How does a small helical protein grip a surface where acidic side chains, a few arginines and nonpolar groups lie side by side? Covering the nonpolar groups can help, but any charge taken out of water needs a partner. That is the problem posed by this site on an acyl carrier protein from Nocardia.

The target sequence: MVAPEEPDGVDDKNSARLRSITAEVLEVDPADIDMGAHFYDDLGASSLEKAEILGRIEREFAVRLTDGSVENLDSLDDALVVVGTAGGAGE

The starting design, an 88-residue minibinder: SEELARSLRGKIIIFREIATRDPDLSPRLSGPAEERLRELERVFRAGAPDAVIERAFDRFMEAVREMAKVHREERREARRTGRKPGNQ

The two are predicted to dock like this:
């Protein structure tokens, strides 16, 4: 059996973009951001900073965040799921 | 459209969270965003064409980005001084 040696390139690329967006808004090093970190509780983002991060995600990933997506969007892992499903598929 | 309605409700949730978590924001800073949000709600409720709603949405997000930019500059200034502002 051939083990897949390839990284999950799409998720890795999206994760890097999400960390970069978040780091730029919060003015921190992207290497210091864990994908499981919560915007408010772990990263110390203000509600305004979270709103800016989400707006940039919509633009850079060409997605629309819906009320269902926003209600469950507390961490970068949550954001990764949303951008990976591109419109809410993947429940 | 249903998708636009869900997106609009999502933006309302985001802004209401700001009002809940940062209730002490200066009206000078938060006022433009509140005006744009009221305009967005009005045109949506009136059944305006999607293009009109999208323009109102864009204006609201522009105001939110400006608030975030000013807020970020204030946080940077506070960190640079190395002290609590005013002890209040």
């Amino acid at each position: 059996m051939v083990a897949p040696e390839e990284p999950d390139g799409v998720d890795d690329k999206n994760s890097a973009r999400l960390r970069s967006i978040t780091a730029e808004v919060l003015e921190v090093d992207p290497a210091d951001i864990d994908m499981g970190a919560h915007f408010y509780d772990d990263l110390g983002a203000s509600s305004l900073e979270k709103a800016e991060i989400l707006g940039r995600i919509e633009r850079e990933f060409a997605v629309r965040l819906t009320d269902g997506s926003v209600e469950n969007l507390d961490s970068l892992d949550d954001a990764l799921v949303v951008v990976g499903t591109a419109g809410g598929a993947g429940e | 459209s249903e998708e636009l309605a869900r997106s609009l409700r999502g933006k309302i949730i985001i802004f209401r969270e700001i009002a809940t978590r940062d209730p002490d924001l200066s009206p000078r800073l938060s006022g433009p965003a509140e005006e744009r949000l009221r305009e967005l709600e009005r045109v949506f409720r009136a059944g305006a064409p999607d293009a009109v709603i999208e323009r109102a949405f864009d204006r609201f997000m522009e105001a939110v980005r400006e608030m975030a930019k000013v807020h970020r500059e204030e946080r940077r200034e506070a960190r640079r001084t190395g002290r609590k502002p005013g002890n209040q």

The binder meets the target mainly through its first and third helices. Each mutant makes one swap in the current lead, the best design so far, and is compared with it. All structures and effects here come from computation, not from experiment.

Q: Binder G10, in the first helix, only grazes target T66, D67 and V70. Tell me whether the G10→A mutant gains or loses predicted affinity.

A: It gains a great deal in the prediction and becomes the current lead. A10 rests against target T66 and V70, and binder S7 gains a hydrogen bond to the backbone of target L65, although binder I14 leaves V70. The added methyl probably fills a small gap, and alanine also favors a helix more than glycine does.

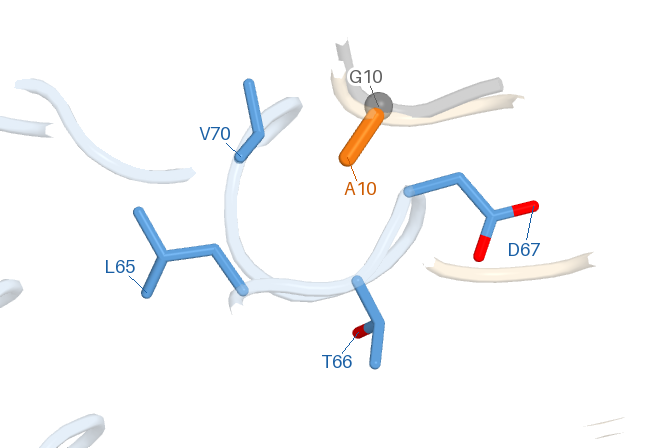
G10→A beside target L65, T66, D67 and V70, with the old residue gray, the new one orange and the target's residues blue. Throughout, dashed lines are the polar contacts of just the one model drawn; the text follows the consensus of the predictions, so the two can differ.

Q: Binder D22, in the loop after the first helix, hydrogen-bonds to target S47. Could you tell me how modelled binding shifts, if at all, with D22→W?

A: It shifts downward, so D22 stays. Tryptophan keeps a hydrogen bond and lies against target S47 and L48, but the binder moves. Its F15 reaches target A51 and L65, while its R6 and S7 lose contacts along target L65 to D67. Making room for the large ring seems to loosen the helix's other end.

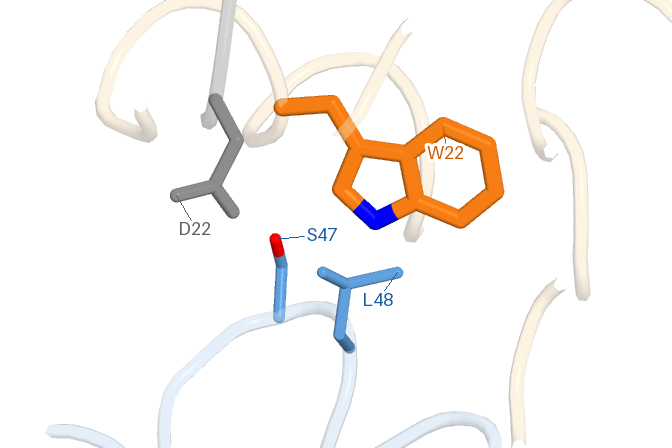
D22→W beside target S47 and L48.

Q: Binder R21, late in the first helix, lies against target Y40 and S47. Is predicted binding gained or reduced with R21→S?

A: Reduced, and sharply, so the swap is dropped. The mutant cannot be placed reliably on the target, leaving no new contacts to read. Serine is presumably too short to cover the surface that arginine reaches.

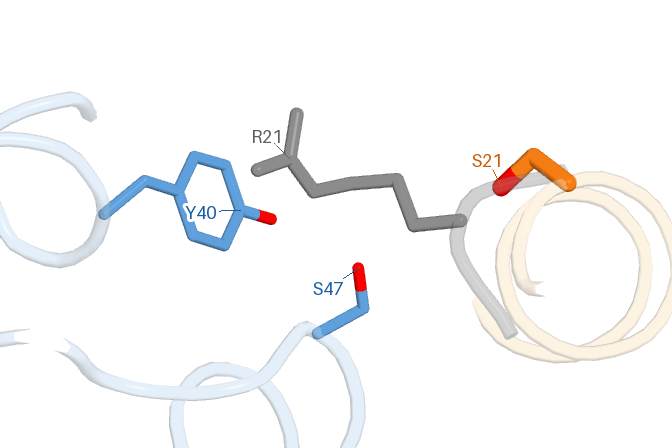
R21→S with target Y40 and S47.

Q: Answer with up, down or flat: how does R21→M, replacing that same arginine against target Y40 and S47, affect computed binding?

A: Far down, and R21 stays. Again no trustworthy arrangement emerges. Methionine is long and flexible, so those qualities appear insufficient. Both swaps suggest a need for arginine's full reach or its flat, charged tip, a group well suited to lying beside an aromatic ring.

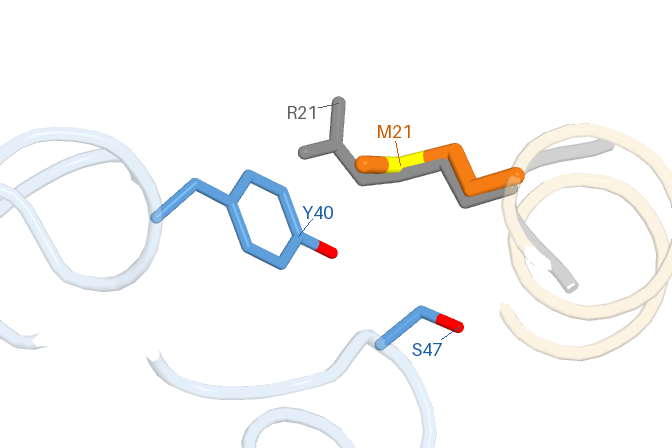
R21→M with target Y40 and S47.

Q: Binder R65, in the third helix, leans on target E52 and sits near the like charge of target R59. Tell me whether R65→H gains or loses predicted affinity.

A: It loses predicted affinity and is set aside. Histidine makes no lasting contact with the target. Giving up the contact with acidic E52 may cost more than easing the repulsion from R59 returns.

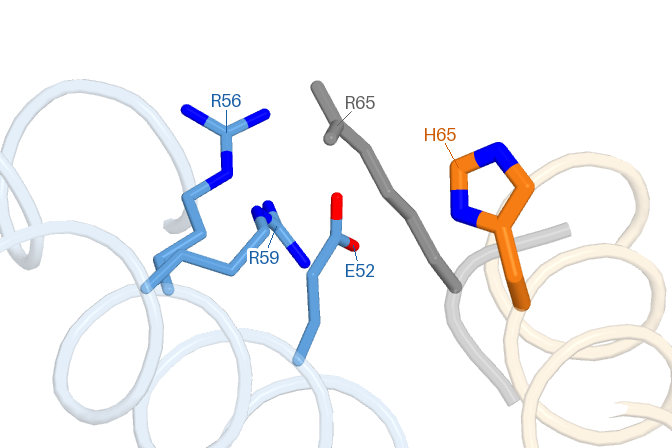
R65→H near target E52, R56 and R59.

Q: Binder K11, in the first helix, forms a salt bridge with target E58. How is binding expected to shift, if at all, with K11→E?

A: It shifts steeply downward, so K11 remains. The modelled complex is too uncertain to show contacts. The likely cause is the charge reversal, which would replace an attracting pair with two carboxylates that repel each other.

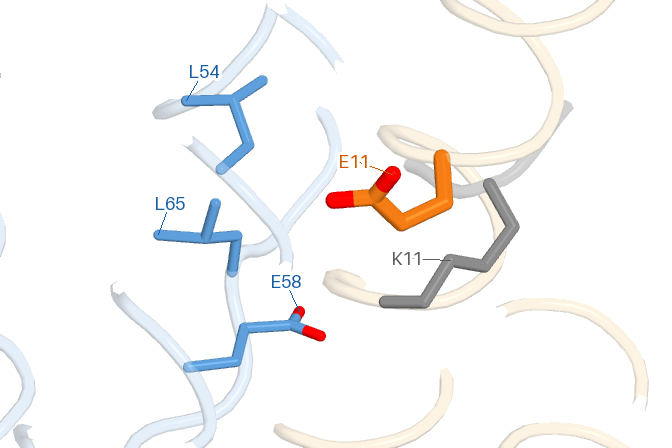
K11→E laid onto the current lead's pose, with target L54, E58 and L65.

Q: Back in the binder's loop, D22 still hydrogen-bonds to target S47. Is predicted binding gained or reduced with D22→E?

A: Gained, and this mutant becomes the current lead. E22 trades the hydrogen bond for packing against target L48, and binder R72 picks up a salt bridge with target E49. The extra methylene plausibly lets the side chain reach the leucine without tryptophan's disruptive bulk.

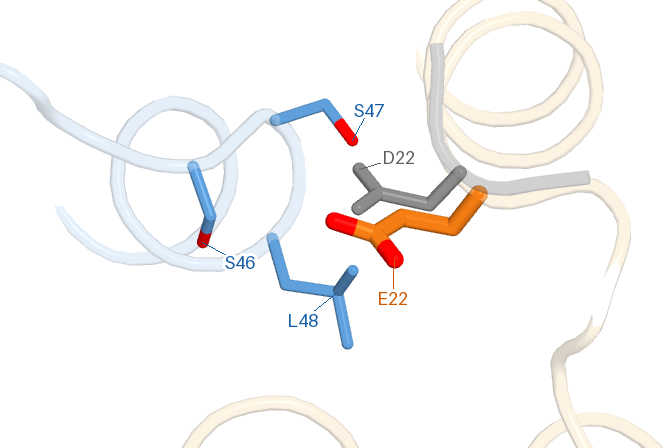
D22→E beside target S46, S47 and L48.

Q: Binder K69, in the third helix, has no consistent partner on the target. Up, down or flat: how does K69→N affect modelled binding?

A: About flat, and the current lead stands. Asparagine just brushes target E52. The position seems to lie too near the margin of the interface for this exchange to matter.

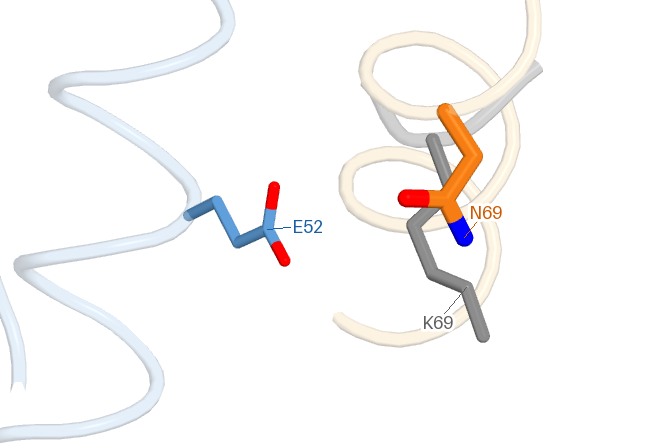
K69→N with target E52.

Q: Binder F57, in the third helix, rests against target R64. Tell me whether the F57→L mutant is predicted to gain or lose affinity.

A: It gains, and L57 joins A10 and E22 in the current lead. Leucine rests against the same arginine, while binder I14 loses contact with target A51 and binder R72 loses its bridge to target E49. These contacts do not explain the improvement; leucine may simply fit the space more comfortably.

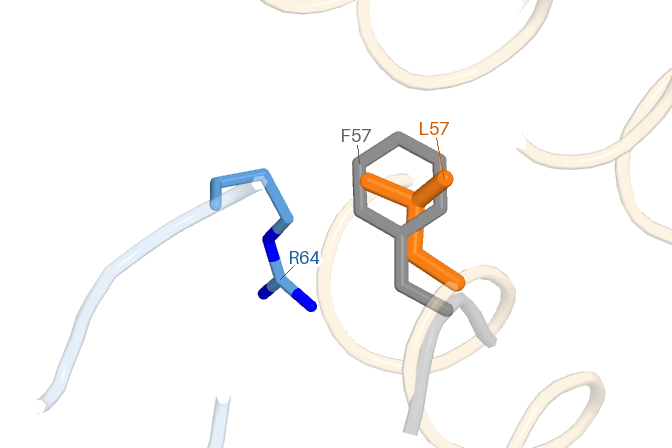
F57→L beside target R64.

Q: Binder I14, midway along the first helix, sits against target L54. Can you tell me how computed binding shifts, if at all, with I14→T?

A: It shifts far downward, and I14 is retained. Threonine only skims target A51, and a new hydrogen bond from binder E22 to target S47 does not make up the loss. Both side chains branch near the backbone, so isoleucine's greater size and nonpolar character are probably what suit L54.

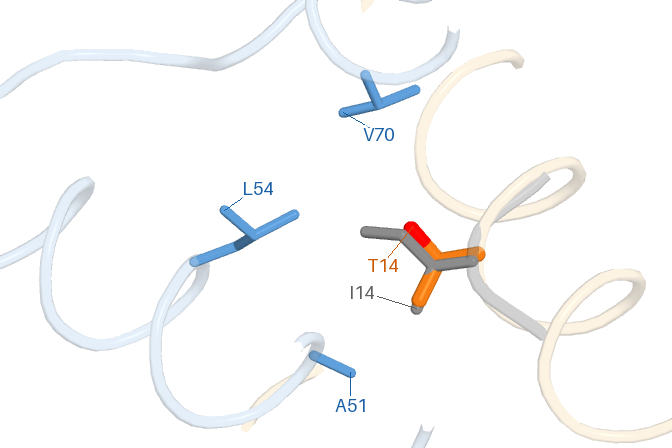
I14→T among target A51, L54 and V70.

Q: Binder K69 still makes no sustained contact with the target. Is expected binding gained or reduced with K69→G?

A: Neither; it is about unchanged, and lysine stays. Glycine finds no partner either. Although it can weaken a helix, it appears tolerated here, which supports the view that this side chain contributes little to the interface.

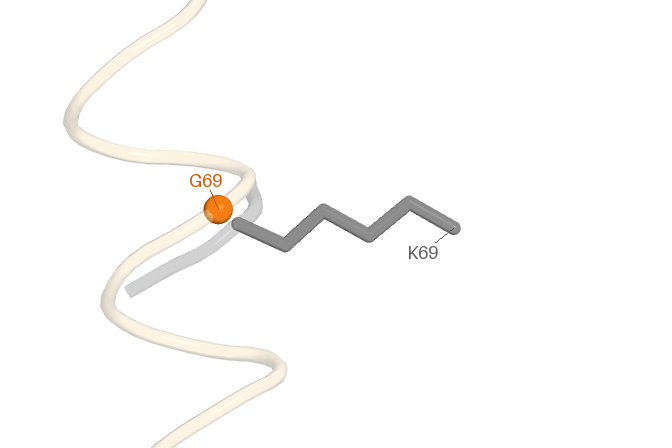
K69→G, with no target residue near enough to be drawn.

Q: Binder L57 lies against target R64. Answer with up, down or flat: what does L57→P do to predicted binding?

A: Down, by a wide margin, so L57 is kept. Proline scarcely reaches R64, and binder E17 loses its salt bridge with target K50. Unlike phenylalanine and leucine, proline cannot donate a backbone hydrogen bond, so it probably distorts the third helix as well as giving up packing.

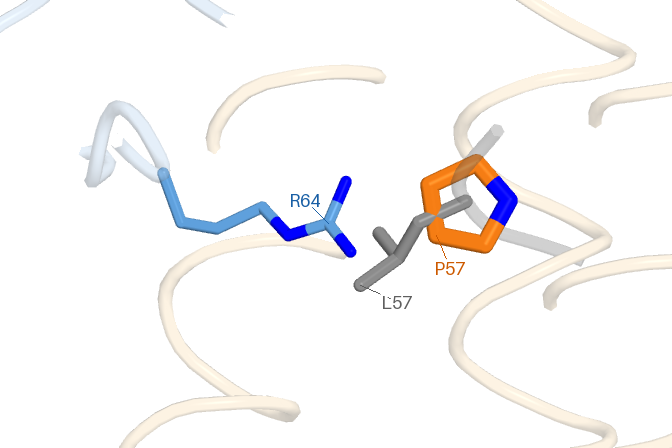
L57→P beside target R64.

Q: Binder A10 nestles against target T66 and V70. Does the A10→M mutant gain or lose modelled affinity?

A: It loses heavily, and alanine stays. Methionine touches target L54 and L65 as well as T66 and V70, so more contact need not mean a better fit. With alanine ahead of both glycine and methionine, the space seems to welcome a methyl group but to be crowded by a long chain.

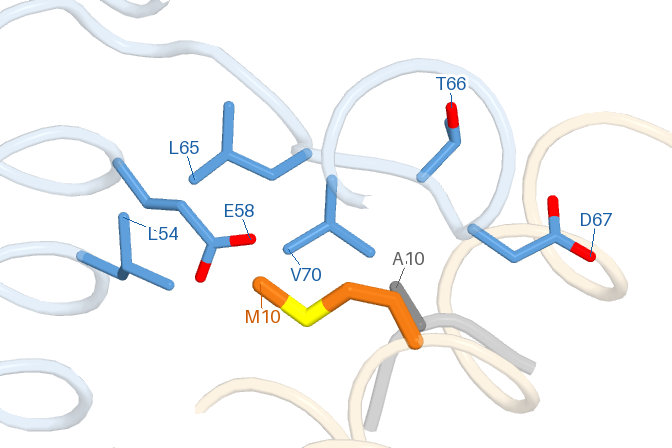
A10→M among target L54, E58, L65, T66, D67 and V70.

Q: In the loop, binder E22 leans on target L48. How does predicted binding shift, if at all, with E22→I?

A: It hardly shifts, and the current lead keeps E22. Isoleucine also leans on L48, while binder V64 loses contact with target A51. The negative charge thus looks dispensable. What seems to count is reaching L48 with a moderately sized side chain, aspartate being too short and tryptophan too bulky.

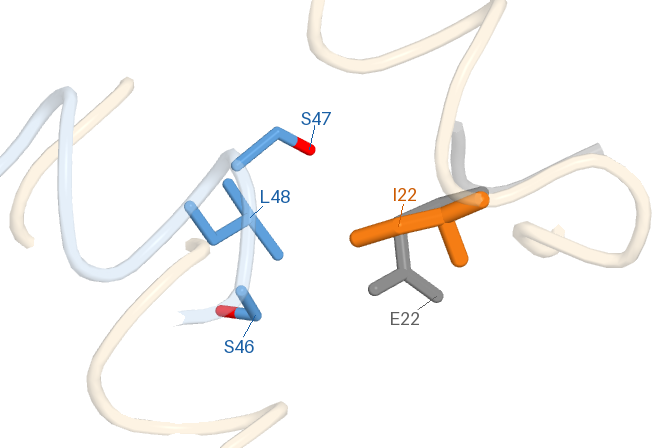
E22→I beside target S46, S47 and L48.

Q: Binder E54, in the third helix, makes only glancing contact with target R64. Is computed binding gained or reduced with E54→D?

A: Neither; it stays about level, and the swap is not carried forward. D54 forms a salt bridge and a backbone hydrogen bond with R64, and binder R6 gains a salt bridge with target D67. The contacts alone would suggest a benefit, but such polar pairs may only repay the cost of shedding water.

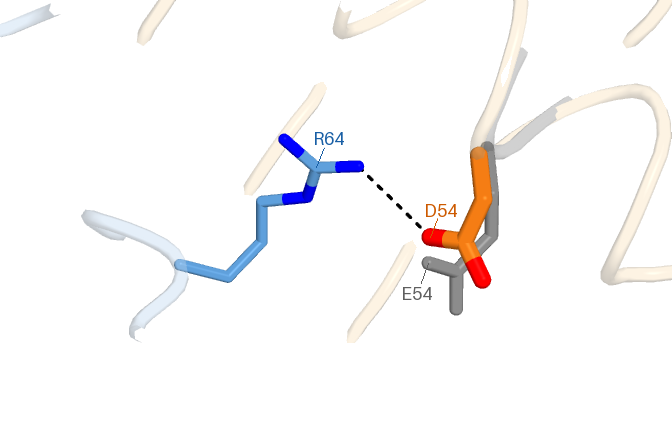
E54→D with target R64.

Q: Binder S7, early in the first helix, now just brushes target R64, L65 and T66. Up, down or flat: how does S7→A affect predicted binding?

A: Essentially flat, so serine remains. Alanine settles against target R64, while binder K11 comes near that same positive charge. Either these small effects cancel, or the serine hydroxyl adds little in the current lead.

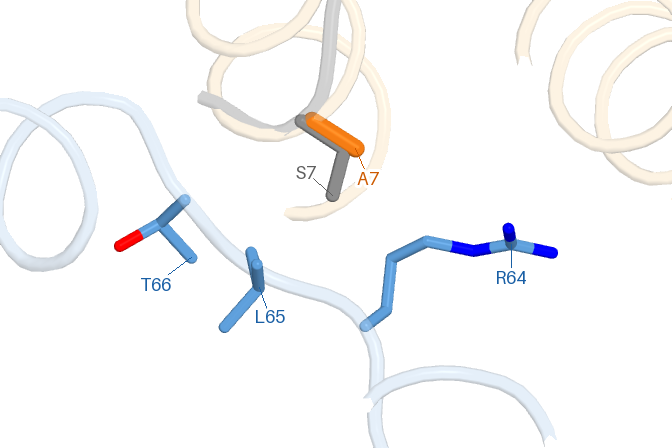
S7→A near target R64, L65 and T66.

Q: Take binder S7 again, in light contact with target R64, L65 and T66. Tell me whether S7→N gains or loses expected affinity.

A: It loses, and is not kept. Asparagine hydrogen-bonds to target E58 and the L65 backbone and rests against R64, while target A51 exchanges binder V64 for binder I14. The contacts offer no clear explanation. Perhaps the larger amide crowds a spot that suits serine and alanine, or competes with binder K11 for E58.

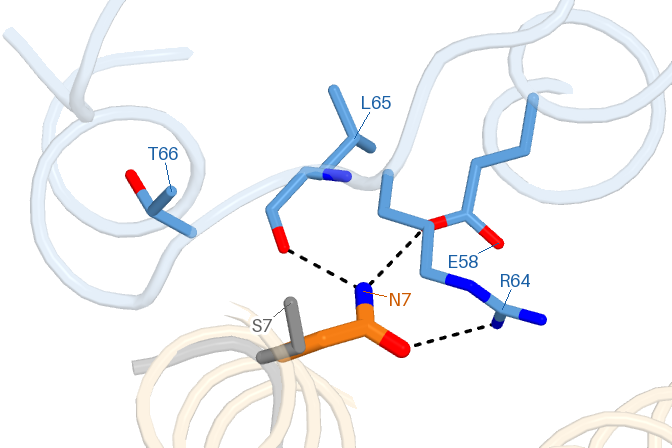
S7→N near target E58, R64, L65 and T66.

Q: Binder M61, in the third helix, lightly touches target A51, G55 and E58. Could you say how modelled binding shifts, if at all, with M61→Y?

A: It shifts downward, and methionine stays. Tyrosine presses on target G55, and binder I14 regains contact with target A51. A rigid ring may adapt less well than flexible methionine to the space between the helices, though the contacts do not establish this.

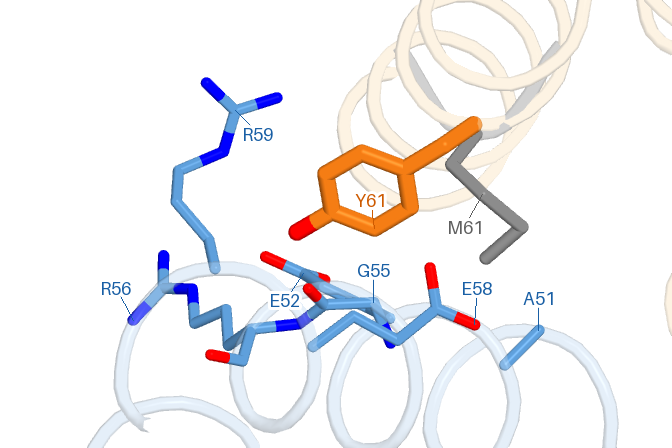
M61→Y facing target A51, E52, G55 and E58.

The best design overall carries G10→A, D22→E and F57→L, and is predicted to bind far better than the starting design.

Its sequence: SEELARSLRAKIIIFREIATREPDLSPRLSGPAEERLRELERVFRAGAPDAVIERALDRFMEAVREMAKVHREERREARRTGRKPGNQ

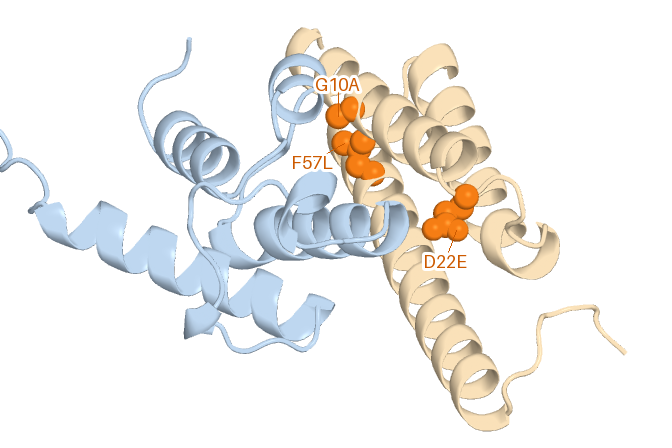
The whole final complex, with the target pale blue, the binder pale orange and the side chains that differ from the start as orange spheres.

Against this target, the predictions favor a first helix with closely matched side chains: alanine at binder position 10 against target T66 and V70, a positive K11 opposite target E58, a sizeable nonpolar I14 on target L54, and R21 against target Y40 and S47. In the loop, they favor a medium-sized residue at position 22 that reaches target L48, whether glutamate or isoleucine. In the third helix, they prefer leucine at 57 against target R64, methionine over tyrosine at 61, and arginine over histidine at 65 beside target E52.

Modelled salt bridges surround these contacts, joining binder R9, E17, D58, R72, R75 and R76 to target D67, K50, R64, E52, E49 and E27 respectively, though no swap tests them directly. Binder position 69 tolerates asparagine or glycine, 54 accepts either acid, and 7 accepts serine or alanine.

The predictions disfavor glycine or a long side chain at binder position 10, a negative charge at 11, a smaller polar residue at 14, serine or methionine at 21, and proline at 57. Less strongly, they disfavor asparagine at 7 and the aromatic rings tried at 22, 57 and 61. Above all they favor side chains whose size and charge match the local surface, even over ones that touch more of the target.